Interviewer: The target is the ribosomal silencing factor RsfS from Spirochaetales.

Target sequence: MEKTVKEMALEIAKLMEDGKGTDVCVLDVSELNSWTDYFVIATVSSGPHWQGLYKEIKDYIKDTDLEIHKIHNKTSQGNDWNLIDLGPIVVHLMSQEARDFYELEKLWHAGKKIM

Starting minibinder: GLGRLIRQLKFLMKQLDWAIDKMKEKIGKAQKKRRDAALLILNHLREKLARLERAVENDPEMKREASKEFKEVKEMLAELERLIKQQ

Co-folded model of the target and the binder:
């Protein structure tokens, strides 16, 4: 039985929690956004922290139809916001500062929070 | 501080980079839904930029020292708006 995109988003969110990401949130944005269906959002504490979580994501998707389309992390060291585009799922790994400033969840508040 | 301001401007660039790429990919959902999502992002980012501009209005040295970043965000906003109007 193949996993749904929703199930995969929830499993990725669990990986972020297991890897000590905080305030992990999953938003169903499929009715609002034409580019993706789910956001997985987690707060990270450092560059090495997000790089470890990114490795977990890469390992997870090897057995799925998800592919890394693009990583929007053009800043080098001490990245404060890393956007990982998996197609139907976009993962946001953000510093607390980025999360407080940008208010991603507030922007997409009409989406369904499922985690 | 200047460091905080630069980081906040780069947060805007991050979302702009993604939105611009997505508008260029022309993924095949309804044009109205694409345009509405992009407008939502555009308006949100304009409000954040306006807040940052107000924060440095009376600090000409900080405004000058961050001028490259302000200019880049404004150019990226203009590009996103252009792509939206092409819908």
């Amino acid at each position: 039985m193949e996993k749904t995109v929703k199930e995969m988003a929830l499993e990725i969110a669990k990986l972020m929690e297991d890897g000590k990401g905080t305030d992990v949130c999953v938003l169903d944005v499929s009715e609002l956004n034409s580019w993706t269906d789910y956001f997985v959002i987690a707060t990270v504490s450092s560059g090495p922290h997000w790089q470890g979580l990114y490795k977990e994501i890469k390992d997870y998707i090897k057995d799925t139809d998800l592919e890394i389309h693009k990583i929007h992390n053009k800043t080098s060291q001490g990245n404060d916001w890393n956007l990982i585009d998996l197609g139907p799922i976009v993962v946001h790994l953000m510093s607390q500062e980025a999360r407080d400033f940008y208010e991603l969840e507030k922007l997409w508040h009409a989406g369904k929070k499922i985690m | 501080g200047l460091g905080r301001l630069i980081r906040q401007l780069k947060f805007l660039m991050k979302q702009l980079d993604w939105a611009i790429d997505k508008m260029k990919e022309k993924i095949g959902k309804a044009q109205k839904k694409r345009r509405d999502a992009a407008l939502l992002i555009l308006n949100h980012l304009r409000e954040k930029l306006a807040r940052l501009e107000r924060a440095v209005e009376n600090d000409p040295e900080m405004k000058r020292e961050a001028s490259k970043e302000f200019k880049e965000v404004k150019e990226m906003l203009a590009e996103l708006e252009r792509l939206i109007k092409q819908q």

Designer: All the structures and binding outcomes here are computed predictions, not measurements.

Interviewer: The first design is L45N, in the binder's second helix, where leucine rests against the target's Y102. What happens?

Designer: Predicted affinity increases. Asparagine keeps that contact and adds a hydrogen bond to Y102, while the binder's Q15 loses its own bond to that tyrosine. A small amide probably suits the partly polar tyrosine side chain. L45N joins the parent sequence, on which the next design builds.

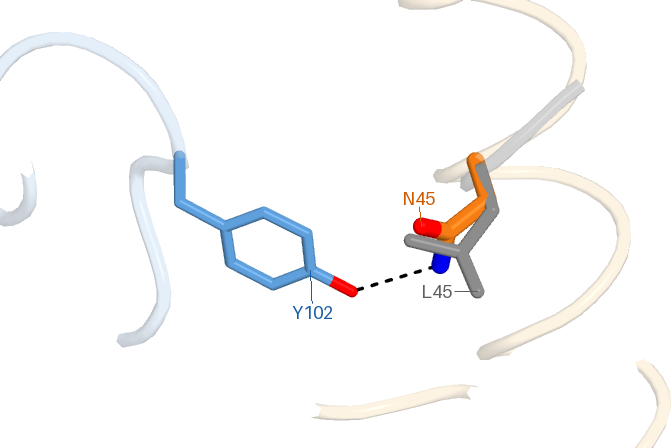
L45N beside target Y102, with the old side chain gray, the new one orange and target residues blue. Dashes in these pictures mark polar contacts in a single prediction; only those that persist from model to model count as bonds in the text.

Interviewer: In the first helix, K22 touches target W35 and forms a salt bridge with D85. What about K22E?

Designer: It underperforms the parent sequence in silico, so lysine stays. Glutamate still touches W35 but puts a negative charge near D85, which also loses its hydrogen bond with binder W18. Repulsion between the acids is the likely cause.

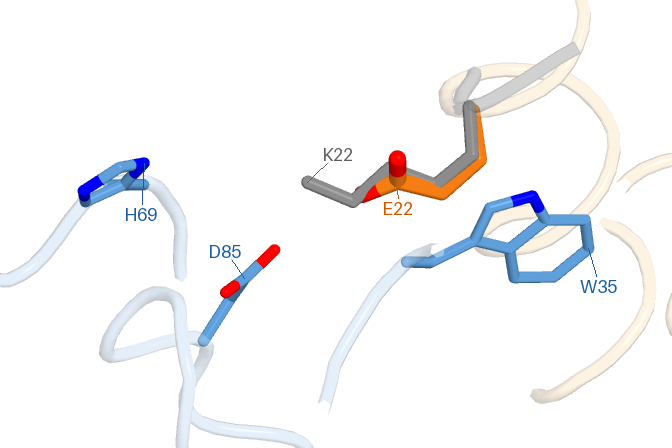
K22E with target W35, H69 and D85.

Interviewer: K14I replaces a first-helix lysine that contacts target W81 and L83 and hydrogen-bonds to the W81 backbone. How does it fare?

Designer: Predicted affinity increases greatly, and K14I is carried forward. Isoleucine gives up the hydrogen bond but nestles among target H72, N73, K74, W81 and L83. Binder K10 and M13 now reach target K74, and binder Q15 bonds to target W108. A branched hydrophobic side chain probably fills this site better, without the cost of burying a charge.

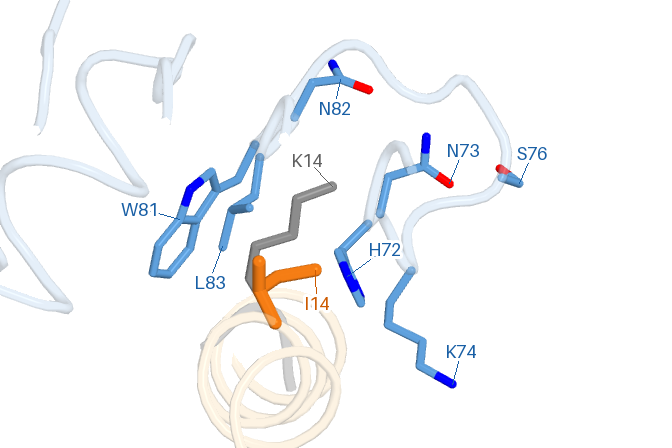
K14I among target H72, N73, K74, W81 and L83.

Interviewer: Besides that bond to W108, Q15 touches target W81, Y102 and L104. What does Q15A do?

Designer: Predicted affinity holds about level. Alanine retains only the Y102 contact, suggesting that glutamine's other interactions bring little net benefit. The parent sequence keeps Q15.

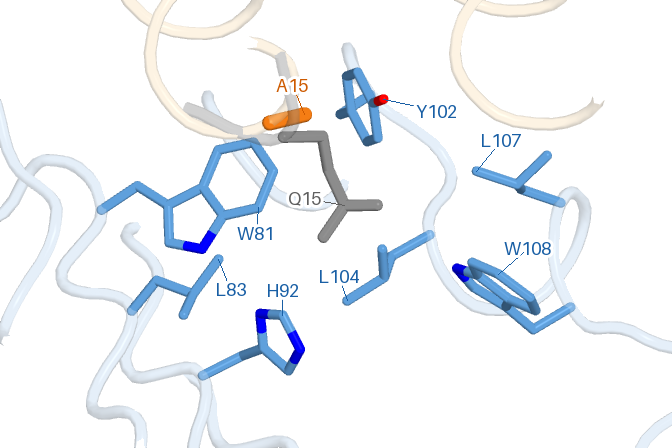
Q15A with target W81, Y102, L104 and W108.

Interviewer: Back at K22, with its contact to target W35 and salt bridge to D85, what about K22F?

Designer: It matches the parent sequence in silico and is not adopted. Phenylalanine lies against W35 and D85 with no salt bridge. Losing the positive charge therefore seems tolerable, whereas adding a negative one does not.

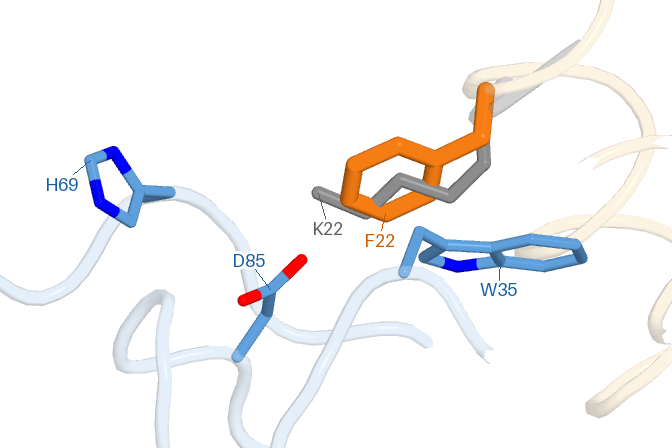
K22F beside target W35, H69 and D85.

Interviewer: L40Y enlarges a second-helix residue that leans on target W108. What is the result?

Designer: There is no appreciable change in predicted affinity. Tyrosine reaches target L32 as well as W108, but the extra contact apparently adds little, and leucine stays.

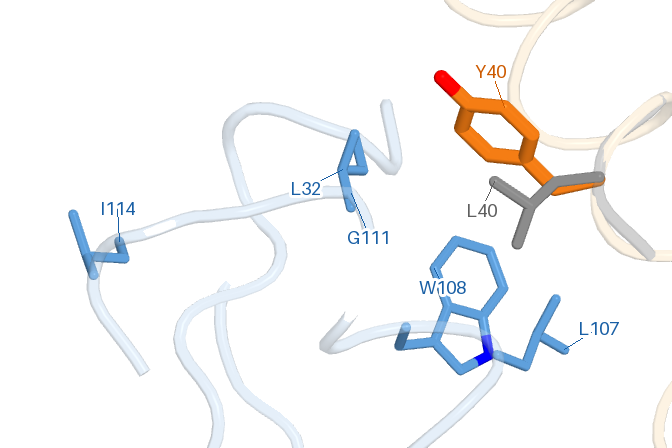
L40Y near target L32, L107 and W108.

Interviewer: On the same helix, K33 lies along target E31 and S34. How does K33I compare?

Designer: The two perform alike in silico, so K33 remains. Isoleucine touches only S34, while binder K29 picks up interactions with target S30, S34 and D37. Those gains may offset the loss.

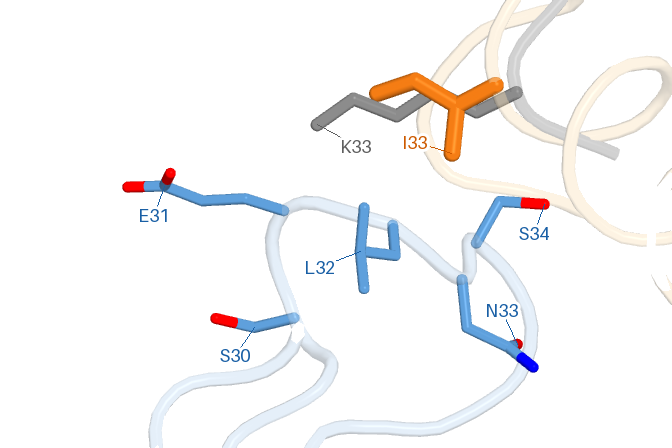
K33I alongside target residues S30 through S34.

Interviewer: Its neighbor R34 touches target W35 and uses its backbone to hydrogen-bond with target S34. What follows from R34D?

Designer: This design outperforms the parent sequence in silico and takes its place. Aspartate hydrogen-bonds to both the backbone and side chain of S34 while staying against W35. A short carboxylate plausibly fits this loop's hydrogen-bond donors well. Other contacts shift too, with binder W18 reaching target W108 and binder I41 leaving W35.

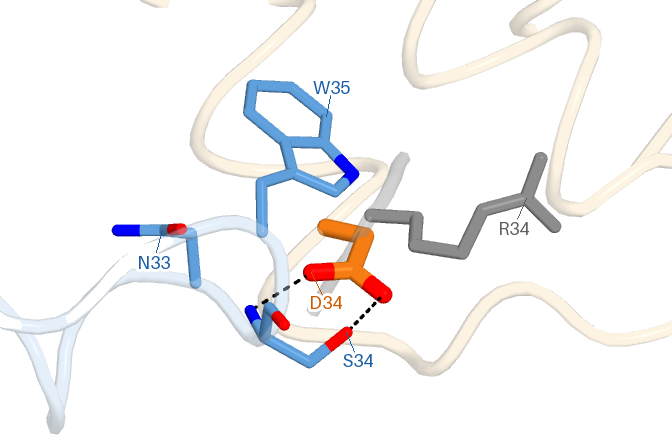
R34D with target N33, S34 and W35.

Interviewer: In this parent sequence, L40 sits against target L107. What about L40N?

Designer: Predicted affinity is essentially unchanged, although asparagine only grazes L107. Together with the tyrosine result, that suggests position 40 contributes little. Leucine is retained.

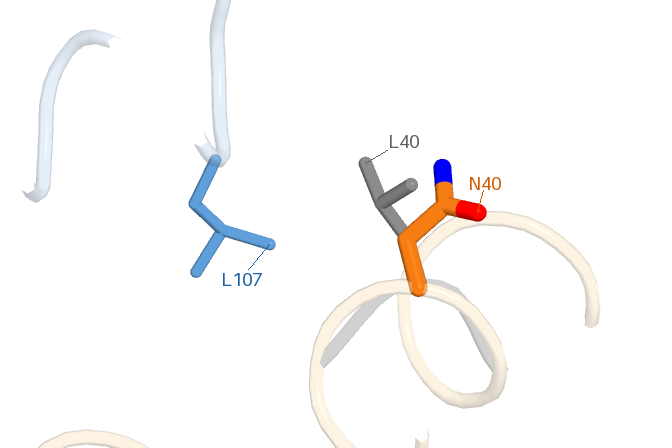
L40N beside target L107.

Interviewer: Q8V changes a first-helix glutamine that touches target F101. Does it matter?

Designer: The design ties with the parent sequence in silico. Valine meets the same ring, so the contact seems not to depend on the amide. Q8 stays.

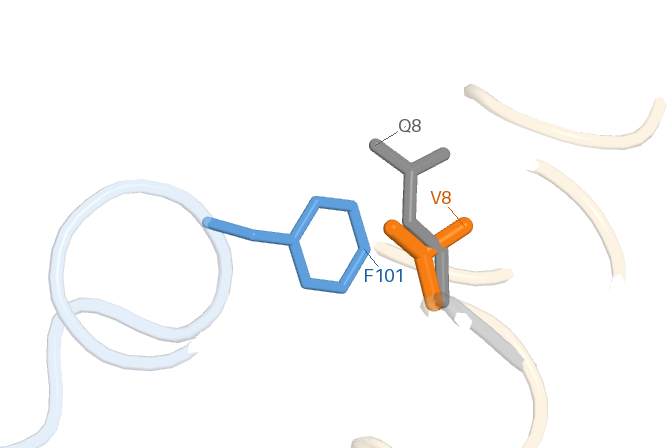
Q8V next to target F101.

Interviewer: One turn along, L12 contacts target F101 and Y102. What does L12F give?

Designer: About the same predicted affinity, so it is not kept. Phenylalanine touches only F101, and binder K48 trades its packing against F101 for target E103. Adding a ring beside these aromatics brings no evident advantage.

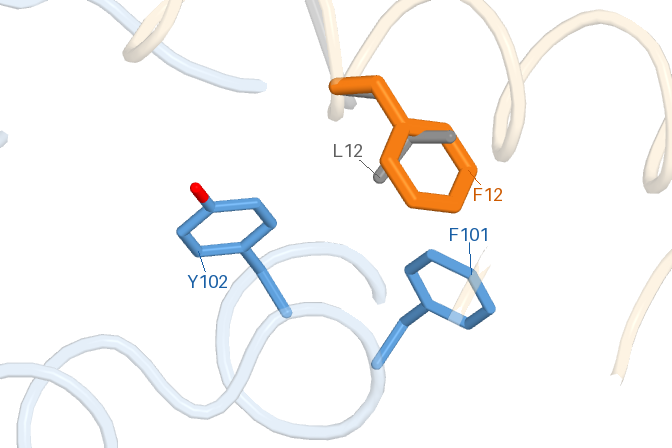
L12F with target F101 and Y102.

Interviewer: Binder Q15 now touches target Y102 and L107 and bonds to W108. What if Q15G removes the side chain?

Designer: Predicted affinity hardly moves. Glycine just brushes target W81 and Y102, and binder W18 and A19 lose their contacts with target W108 and W35, respectively. The contacts don't explain why these losses are tolerated. Glutamine remains.

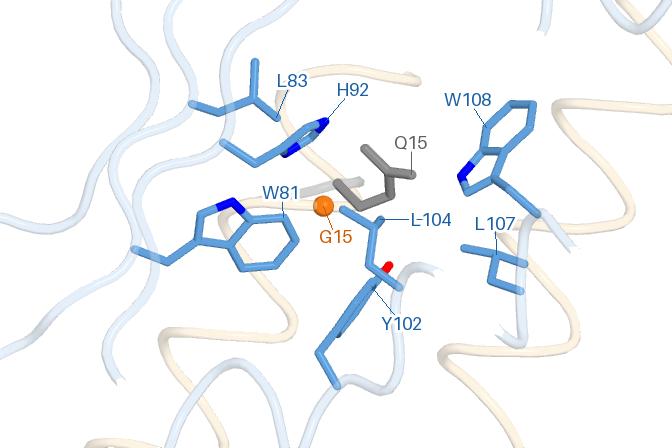
Q15G among target W81, Y102, L107 and W108.

Interviewer: K22R keeps the positive charge that lysine presents to target D85 as it lies against W35. How does that do?

Designer: It is on a par with the parent sequence in silico. Arginine preserves both interactions and adds hydrogen bonds to the backbone of target W35 and G87. These may merely replace bonds to water. Lysine is kept.

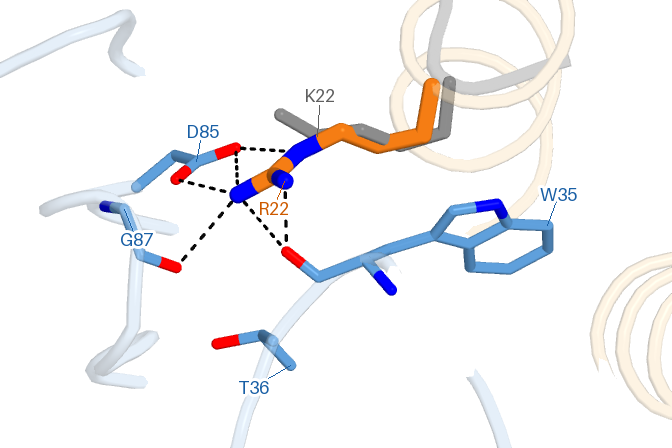
K22R with target W35, T36, D85 and G87.

Interviewer: In the first helix, F11 is surrounded by target D80, W81, E97, A98 and F101. What about F11Y?

Designer: Predicted affinity stays roughly where it is. Tyrosine keeps all those neighbors and hydrogen-bonds to E97, so the site appears to accommodate a hydroxyl without rewarding it. F11 stays.

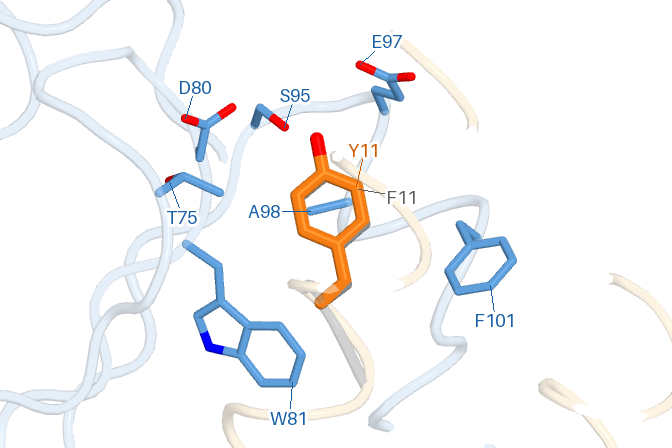
F11Y among target D80, W81, E97, A98 and F101.

Interviewer: In the second helix, K48 touches target F101 and Y102, bonds to the F101 backbone and forms a salt bridge with E103. What happens with K48L?

Designer: The design performs comparably in silico and is not carried forward. Leucine keeps the two aromatic contacts and loses both polar interactions, which may be worth little in competition with water.

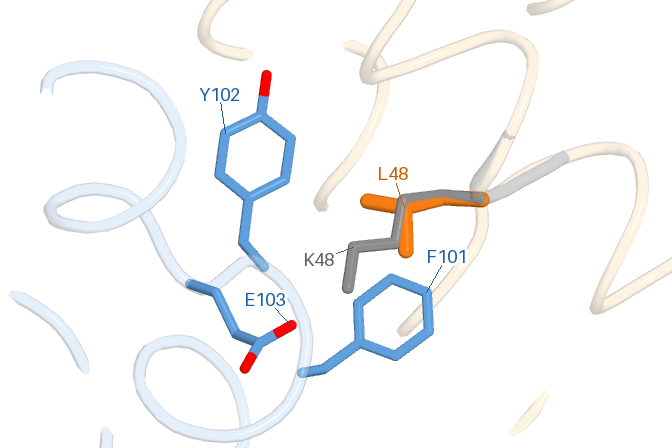
K48L beside target F101, Y102 and E103.

Interviewer: F11Q removes the ring that sits among target D80, W81, E97, A98 and F101. What is the effect?

Designer: Little difference in predicted affinity. Glutamine still touches D80, A98 and F101, and a new hydrogen bond to D80 may compensate for the reduced packing. The parent sequence retains phenylalanine.

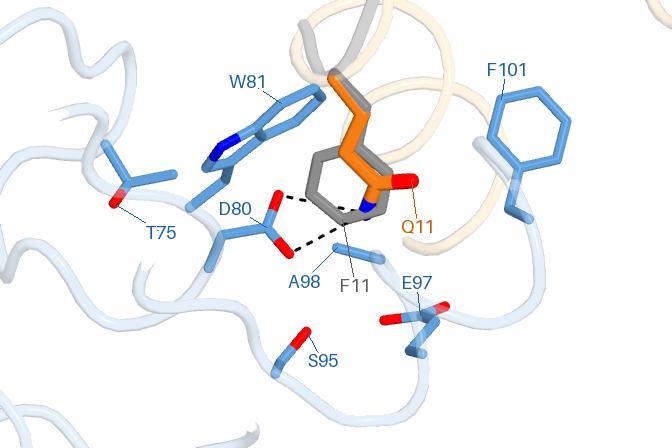
F11Q with target D80, W81, E97, A98 and F101.

Interviewer: D17, in the first helix, touches target H72 and hydrogen-bonds to it. And D17Q?

Designer: It comes out level in silico. Glutamine stays against H72 without the bond, and binder D21 loses contact with that histidine. Neither interaction seems essential, and D17 remains.

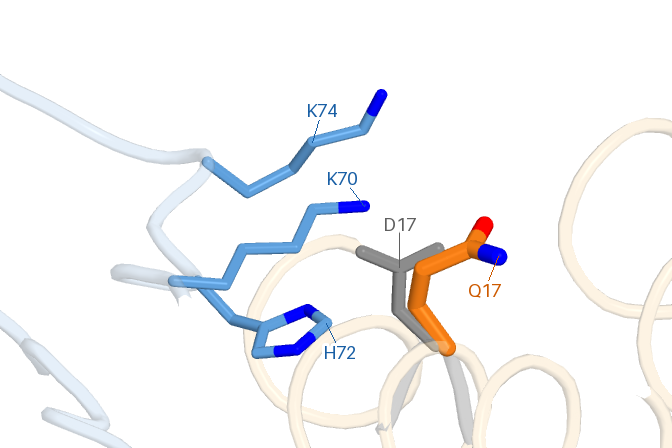
D17Q near target K70, H72 and K74.

Interviewer: H44, in the second helix, contacts target Y102 and L107 and bonds to the Y102 backbone. How does H44Y fare?

Designer: Predicted affinity is much the same, so histidine stays. Tyrosine maintains those interactions and also bonds to the backbone of target E103. Either polar ring appears to serve here.

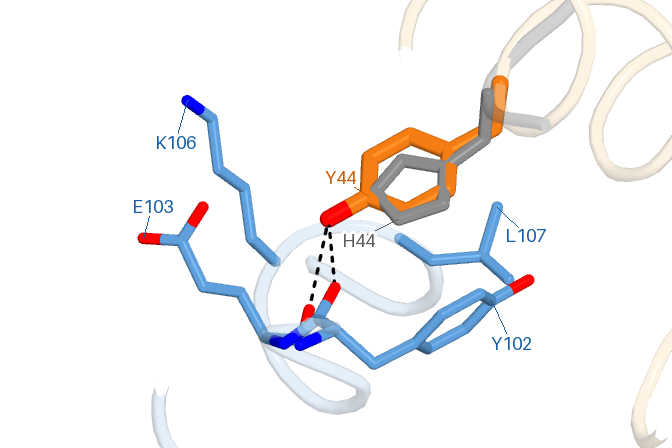
H44Y with target Y102, E103 and L107.

Interviewer: Which design is best overall?

Designer: L45N+K14I+R34D, which far outperforms the starting design in silico and has a confidently predicted interface.

Its sequence: GLGRLIRQLKFLMIQLDWAIDKMKEKIGKAQKKDRDAALLILNHNREKLARLERAVENDPEMKREASKEFKEVKEMLAELERLIKQQ

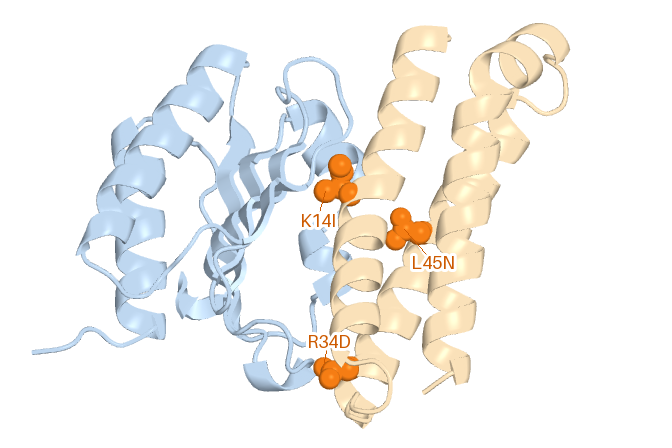
The whole complex, with the target pale blue, the binder pale orange and the side chains of L45N+K14I+R34D as orange spheres.

Interviewer: So what does this target want from a binder?

Designer: The predictions most strongly favor a hydrophobic side chain, here isoleucine, at binder position 14, against target H72, W81 and L83. They also favor short hydrogen-bonding residues: aspartate at 34 for the target's S34 loop, and asparagine at 45 for its Y102. Binder W18 makes broad contact with target W35, F39, L83, V90 and W108, although no substitution tests its importance.

Binder positions 8, 11, 12, 15, 17, 33, 40, 44 and 48 accept the individual substitutions tried with little change in predicted affinity, so an extra contact alone is no assurance of a gain. At position 22, lysine, arginine and phenylalanine fare alike, and the predictions favor keeping negative charge away from this spot beside target D85.